# Designing an antibody Fv against a heavy metal transporter

The target was a heavy metal transporter from Actinomycetota, possibly a single domain of it: MTVTEYHVSGMTCGHCEQSVREEVTGVDGVTQIEVSAATGRLVVTSAAPVPEEAIVAAVKEAGYGAVRTESSPEPSTSTSSSCGCC

Starting Fv, with heavy (HC) and light (LC) chains each numbered sequentially: VH: QVQLVQSGAEVKETGESLNISCKVSGNDSKTNWISWVRQMPGNGLEWMGRIRTTNMHTNYRPSFQGHVTISADKSTSTAYLQWRSLKASDTAMYYCARYIRVKVGSSSYPTSGLIWGQGTMVTVSS VL: EIVMTQSPLTLPVTPGAPASISCRSSQSVPVSPSYSYLDWYLQKPGQSPQLLIYLSKNRFSGVPDRFSGSGSGTDFTLKISRVEAEDVGVYYCMQDYVTTDFGQGTRLEIK

A model of the two together, with the target as the first chain:
């Protein structure tokens, strides 16, 4: 099990989160995703390592930019709900 | 494998409307953004804006906002660039482009980098 | 908007010689550990732009290995180890982080 964290720029609301979720979920090997527009945090869980550039490109397909941050600690549960703007 | 085919050259007069198109052929893959890029005669490339073909969300460079309309038809895999009233300064080559995909093992992933249509020359005379 | 500044604007090169094109951004173009959102394109005379390098240093399929990209942050470089006649055209850098901005172009010429 691999957990990686990214910072996503350009997200402003919950519609942004859903777009990112849709594209990143489509990347082969991804099993779980945590994404928050409020913090810009994207956490990707996969059974085997997924190429970083695939995640970066999926976020760009959603309309935003991503950079890998330091290796994530344990997965966390986001308490933020989607915002109503976008 | 994936190609972008644009509509033919246009010769128009100022004040006329225009709609040019960009069809993505062989598009069996996931949703992708389609960008429009202007190249005025003798000049460099200018990104104008893009549309996400699944939900029709658009992003415009501020200088183009309100001057052109970017739209798409998901059922035909076609993006459009539209003017309500052409100006002589709209004379330029217009390209559409989309992001490439690459294979990693047996899977295909999106990545950055654009592949381009052949261009549509628009000439506007007064 | 990020301003991308290329140098030189015109680059005359003897066939077989190396060439180097610089692209500087007005703001840092962030990347995950290995890459930046910066592409290089070649527009040959009378043609559409074609992708050479994506994510600052990855060669696109079919691009000869004499082309290489490097750099990070604000400073990026495209190198051609041995220029050939078919390399003539205008080279553009493009940053694609949140916004999309082209450099003004570098015209490579054979002298």
């Amino acid at each position: 099990m691999t957990v990686t964290e990214y910072h996503v720029s350009g997200m402003t609301c919950g519609h942004c989160e859903q777009s990112v979720r849709e594209e990143v979920t489509g990347v082969d090997g991804v099993t779980q995703i945590e994404v928050s527009a409020a913090t810009g945090r994207l956490v990707v869980t996969s059974a085997a390592p997924v190429p970083e550039e695939a995640i970066v490109a999926a976020v760009k397909e959603a309309g935003y930019g991503a950079v890998r941050t330091e290796s994530s600690p344990e997965p966390s549960t986001s308490t933020s709900s989607s915002c109503g703007c976008c | 494998q994936v190609q972008l085919v644009q509509s033919g050259a246009e010769v128009k007069e100022t004040g006329e409307s225009l709609n040019i198109s960009c069809k993505v052929s062989g598009n069996d893959s996931k949703t992708n953004w389609i960008s429009w890029v202007r190249q005025m005669p003798g000049n460099g490339l200018e990104w104008m804006g893009r549309i996400r073909t699944t939900n029709m969300h658009t992003n415009y460079r501020p200088s183009f906002q309100g001057h052109v309309t970017i739209s798409a038809d998901k059922s035909t895999s076609t993006a459009y660039l539209q003017w309500r009233s052409l100006k002589a300064s709209d004379t330029a080559m217009y390209y559409c482009a989309r992001y490439i995909r690459v294979k990693v093992g047996s899977s295909s992933y999106p990545t950055s980098g654009l592949i381009w249509g052949q261009g549509t020359m628009v000439t506007v005379s007064s | 908007e990020i301003v991308m500044t290329q140098s030189p604007l015109t680059l005359p090169v003897t066939p077989g010689a190396p060439a180097s094109i610089s692209c500087r951004s007005s703001q840092s173009v962030p990347v995950s550990p290995s890459y930046s959102y910066l592409d290089w394109y070649l527009q040959k005379p009378g043609q559409s732009p074609q992708l050479l390098i994506y994510l600052s240093k990855n060669r696109f399929s079919g691009v000869p290995d004499r082309f290489s990209g490097s750099g990070s942050g604000t400073d990026f470089t495209l190198k051609i180890s041995r220029v050939e006649a078919e390399d003539v055209g205008v080279y553009y850098c493009m940053q694609d982080y949140v916004t999309t901005d082209f450099g003004q172009g570098t015209r490579l010429e054979i002298k």

None of these binders was made or assayed; all structures and binding effects are predictions.

## Round 1

HC S108->T, LC Y37->F and LC Y97->W were together predicted to improve binding. The starting Fv had no reliable pose, but now LC F37 (CDR-L1) rested against target helix residues V56 and K60, and LC W97 (CDR-L3) covered the target strand at G65, A66 and V67. HC T108 made no steady contact. Both aromatic rings plausibly buried nonpolar surface, though neither was tested alone. This design became the current lead.

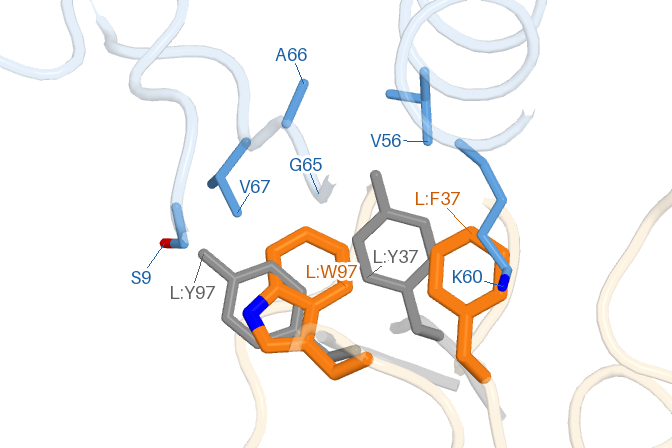
LC Y97->W and LC Y37->F near target V56, K60 and G65–V67, with old side chains gray, new ones orange and target residues blue. The close-ups each come from a single predicted structure, whose polar contacts are dashed; the text counts only contacts that most of the models share.

## Round 2

With LC V31->L, the modelled interaction got stronger. Valine at this CDR-L1 position had no steady partner, whereas leucine reached target E53, V56 and A57, probably thanks to its extra carbon. LC S34 and Y35 lost their contacts with target E53, while LC V98 gained target G10 and Y64. The mutation was carried forward.

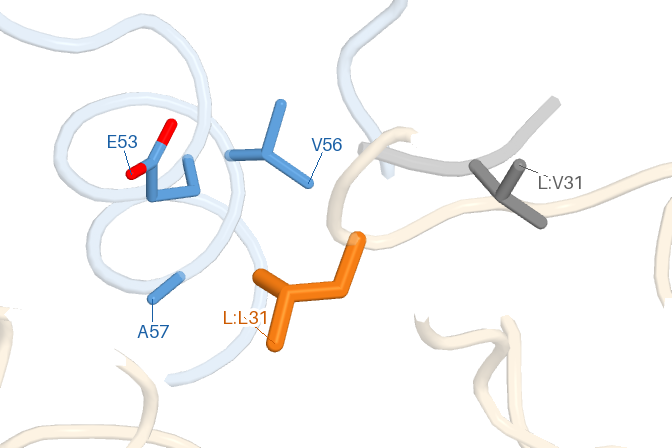
LC V31->L beside target E53, V56 and A57, with the old binder laid onto the new pose.

## Round 3

HC R52->Y was predicted to impair binding severely. The CDR-H2 arginine had formed a salt bridge with target E23, and the variant could not be docked with confidence. Tyrosine has no positive charge to offer, which suggests that this pairing helped anchor the Fv.

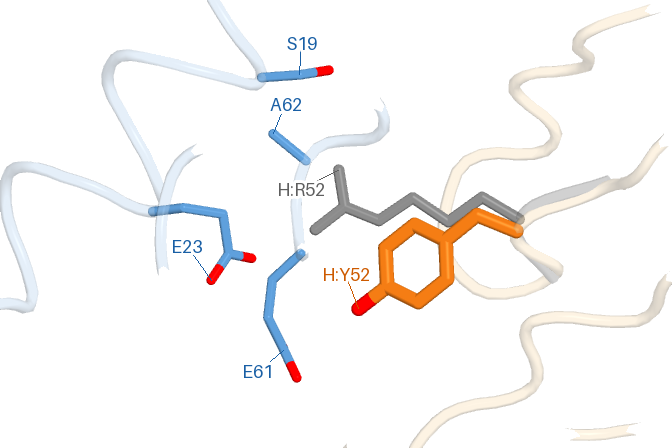
HC R52->Y near target E23 and E61, laid onto the earlier design's pose.

## Round 4

The variant with HC T31->W, HC Y99->A and LC F37->L was expected to be a much weaker binder, and it had no dependable pose. HC T31 and Y99 had only grazed target E61 and K60, respectively, while LC F37 had lain against target V56 and K60. Losing that ring was one possible cause, but the added bulk and the deleted tyrosine could also have mattered.

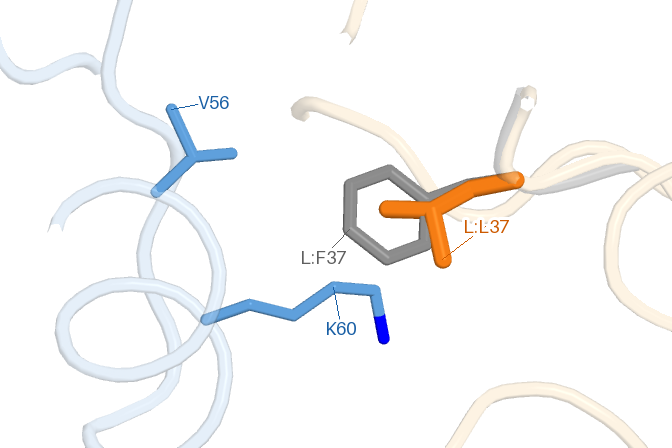
LC F37->L near target V56 and K60, laid onto the earlier design's pose.

## Round 5

Combining HC N55->D, HC Y109->T and LC F37->M was predicted to be strongly deleterious. No convincing pose remained. HC N55 had brushed target S19, and HC Y109 (CDR-H3) had leaned on target A57. With LC F37 also replaced, the design gave up two rings facing the same helix, which may explain the result.

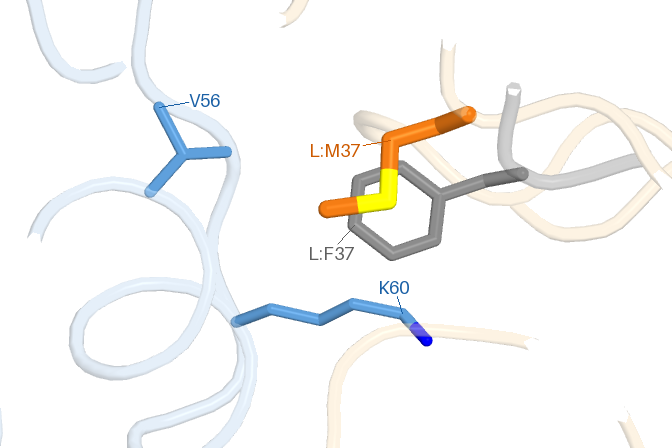
LC F37->M with target V56 and K60.

## Round 6

The modelled interaction got far weaker with HC Y109->S, LC L31->I and LC F37->L. The original residues had together covered target E53, V56, A57 and K60, and the variant found no reliable placement. Serine and leucine are smaller than the rings they replaced, and isoleucine branches closer to the backbone than leucine, so any of them could have spoiled the fit.

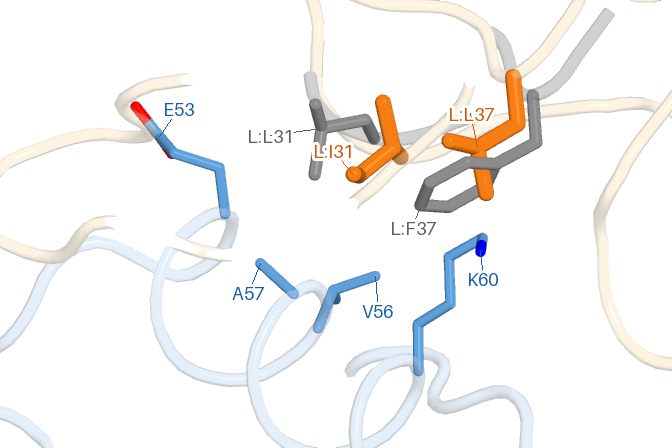
LC L31->I and LC F37->L with target E53, V56, A57 and K60.

## Round 7

HC T58->S, HC S107->I and LC F37->M were predicted to impair binding. HC position 58 stayed clear of the target, and HC I107 gained a contact with target E53 as LC L31 lost its own. LC M37 kept target K60 but missed V56. A flexible methionine seemed to cover this patch less well than phenylalanine, although its effect was not isolated.

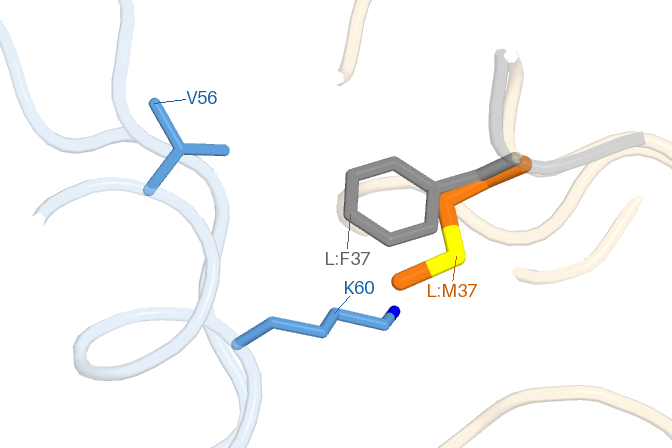
LC F37->M beside target V56 and K60.

## Round 8

A weaker binder was expected from HC Y109->P, HC T111->D and LC W97->F. HC T111 had hydrogen-bonded to target K60, whereas aspartate put a negative charge near target E61. The pose shifted, and HC R101 lost its salt bridge to that glutamate. HC P109 only skimmed target A57, while LC F97 still covered target G65–V67. Charge repulsion was a plausible contributor.

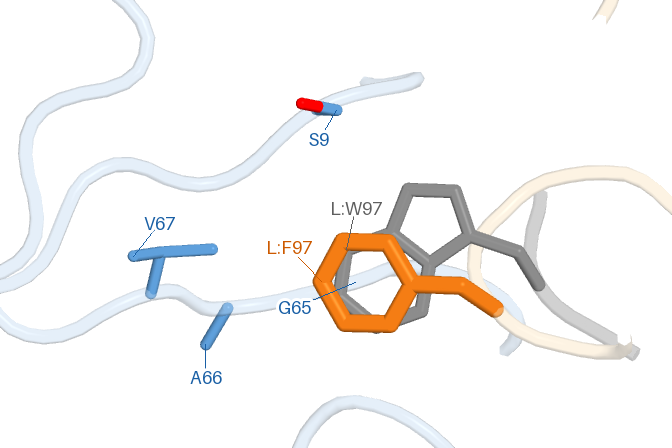
LC W97->F with target S9, G65, A66 and V67.

## Round 9

LC V98->M alone was predicted to be deleterious. This CDR-L3 valine had touched target S9, G10 and Y64, but methionine retained only S9. The longer chain apparently fitted this spot poorly, and a new contact between HC T31 and target E61 did not compensate.

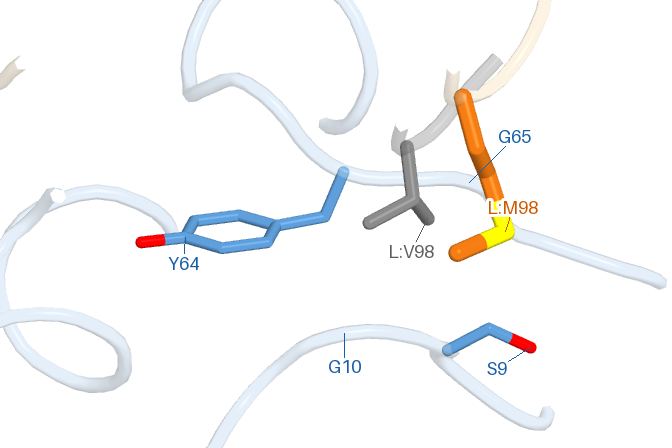
LC V98->M near target S9, G10 and Y64.

## Round 10

HC S106->T was predicted to be neutral. Neither residue at this CDR-H3 position engaged the target steadily, so the added methyl group probably had little to act on. The current lead was kept.

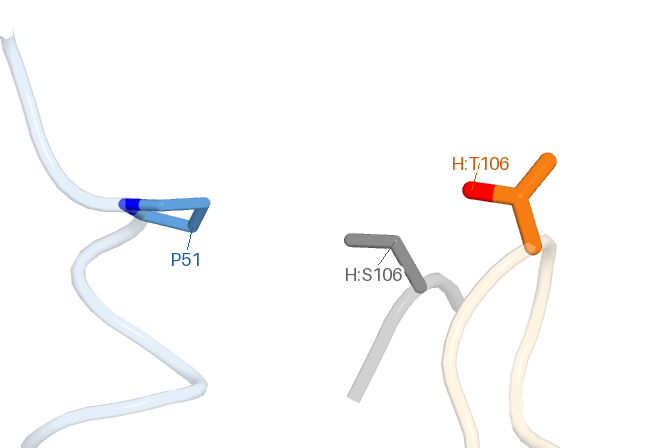
HC S106->T with target P51.

## Round 11

Together, HC K30->E, HC W33->I and LC D96->W were predicted to impair binding greatly, and no trustworthy pose emerged. HC W33 (CDR-H1) had hydrogen-bonded to the backbone of target E61 and lain against A62 and G63; isoleucine's side chain cannot donate that bond. LC D96 (CDR-L3) had formed a salt bridge with target K60, which tryptophan cannot do. HC K30 had been at the fringe of target E61, where a glutamate might be repelled. Any of these could have contributed.

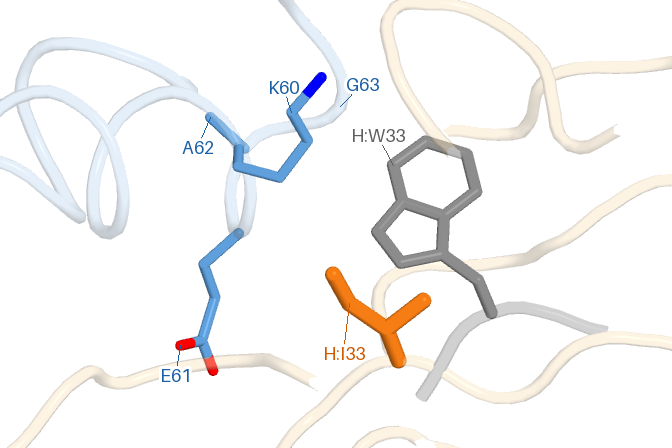
HC W33->I near target E61, A62 and G63.

## Round 12

HC P110->R made the modelled interaction much weaker. The CDR-H3 proline had lightly touched target A57 and E61, and the variant could not be placed reliably. Despite the acidic residues nearby, arginine was probably too long, or too polar, for a position facing an alanine.

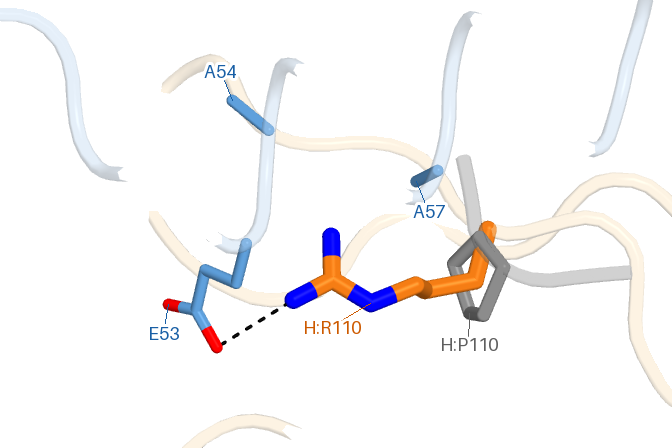
HC P110->R near target E53, A54 and A57.

## Round 13

HC H57->R, LC D96->S and LC W97->F were expected to give a far weaker binder. No credible pose was found. HC H57 (CDR-H2) had hydrogen-bonded to target S19, and LC D96 had paired with target K60. Since LC F97 had preserved the strand contacts in round 8, suspicion fell more on the lost salt bridge or the new arginine.

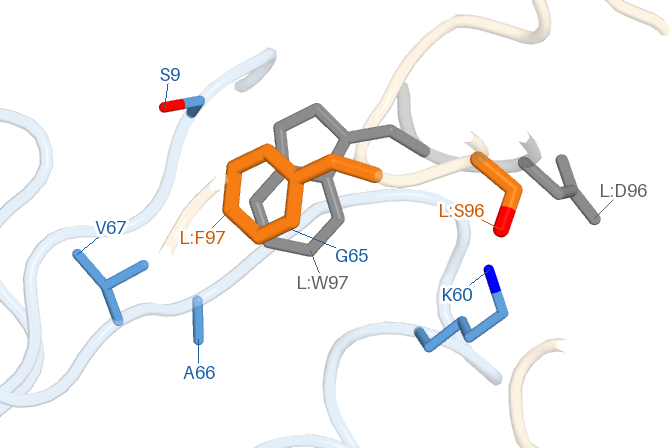
LC W97->F and LC D96->S with target K60 and G65–V67.

## Round 14

The set HC K30->R, HC H57->T and HC N59->G was predicted to be deleterious. None of the new residues held a steady contact. The hydrogen bond from HC H57 to target S19 disappeared, as did the light touches of HC K30 on target E61 and HC N59 on target G63. The shorter CDR-H2 residues may simply have fallen out of reach.

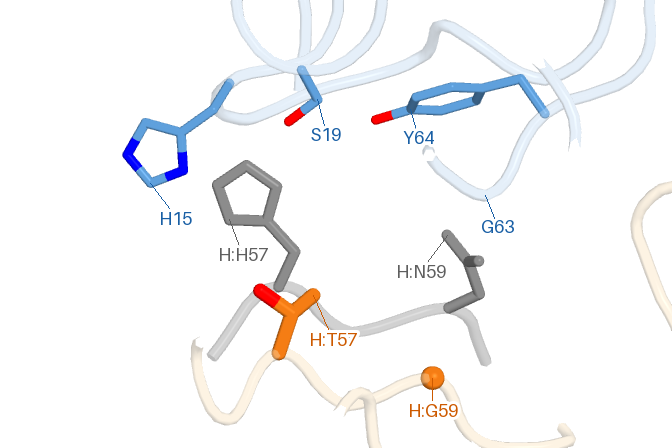
HC H57->T and HC N59->G near target S19, G63 and Y64.

## Round 15

HC H57->K, HC P110->V and LC V98->S were predicted to improve binding substantially. HC K57 exchanged target S19 for Y64, both hydrogen-bonding to the tyrosine and lying along it. HC V110 settled against target A57, a suitable partner for a compact nonpolar group. LC S98 made only glancing contacts around target S9 and G63–G65.

Elsewhere, HC R52 gained a hydrogen bond to the backbone of target E61, and HC T108 reached target E53 and A54. The credit could not be divided among the mutations, and all three entered the current lead.

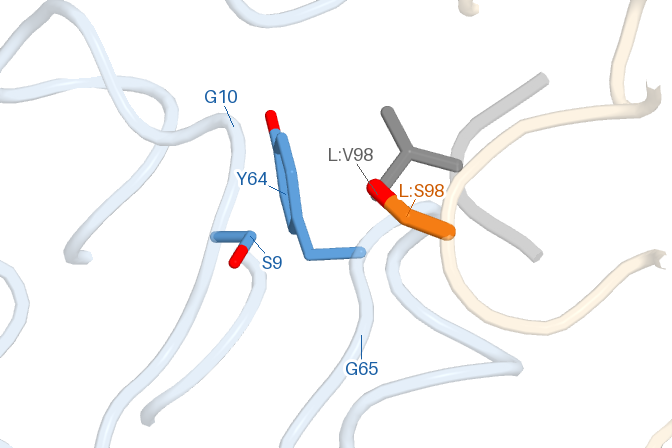
LC V98->S with target S9, G10, Y64 and G65.

## Round 16

The modelled interaction weakened with HC L114->M, LC P30->R and LC Y35->N. LC R30 (CDR-L1) formed a salt bridge with target E52 but gave up proline's contact with target V67. The other two positions had no steady contact before or after. An exposed ion pair may have been a poor trade for nonpolar packing and loop rigidity.

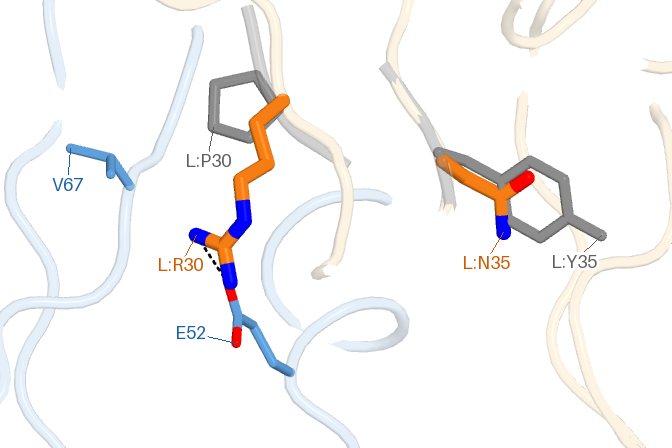
LC P30->R and LC Y35->N with target E52 and V67.

## Round 17

HC N59->S was predicted to leave binding about the same. The asparagine's faint contact with target G63 vanished, and HC K57 no longer lay against target Y64. Neither loss seemed to matter much, and the mutation was not kept.

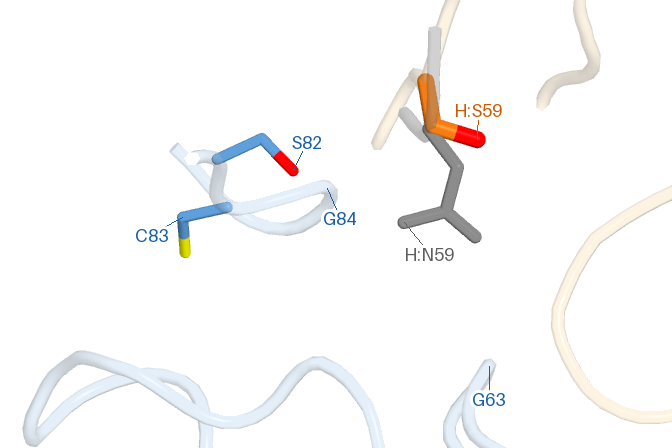
HC N59->S with target G63 and S82–G84.

## The best design

The round 15 design was the best overall and was expected to be a much stronger binder than the start, though its interface was modelled with only moderate confidence. It carried HC H57->K, S108->T and P110->V, with LC V31->L, Y37->F, Y97->W and V98->S.

Final sequence: VH: QVQLVQSGAEVKETGESLNISCKVSGNDSKTNWISWVRQMPGNGLEWMGRIRTTNMKTNYRPSFQGHVTISADKSTSTAYLQWRSLKASDTAMYYCARYIRVKVGSSTYVTSGLIWGQGTMVTVSS VL: EIVMTQSPLTLPVTPGAPASISCRSSQSVPLSPSYSFLDWYLQKPGQSPQLLIYLSKNRFSGVPDRFSGSGSGTDFTLKISRVEAEDVGVYYCMQDWSTTDFGQGTRLEIK

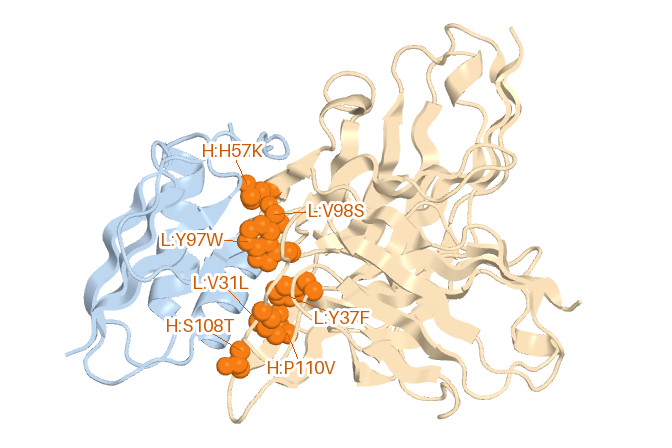
The final complex, with the target pale blue, the binder pale orange and side chains that differ from the start as orange spheres.

## What the target wants

The predictions favored nonpolar cover for the target helix from E53 to K60, supplied by LC L31, LC F37 and the compact HC V110, with HC T108 alongside. On the target strand at G65–V67, they favored a broad aromatic, LC W97, with LC P30 against V67.

They also favored complementary charges: HC R52 for target E23, HC R101 for target E61 and LC D96 for target K60. Hydrogen bonds completed the interface, from HC W33 and R50 to the target backbone at E61 and G63, from HC T111 to target K60 and E61, and from HC K57 to target Y64.

Single mutations argued against tyrosine at HC 52, arginine at HC 110 and methionine at LC 98, where small residues fitted the better designs. Less certainly, because the mutations came in groups, the predictions disfavored losing the rings at LC 37, HC 33 or HC 109, removing the charge at LC 96, and placing an acid near target E61.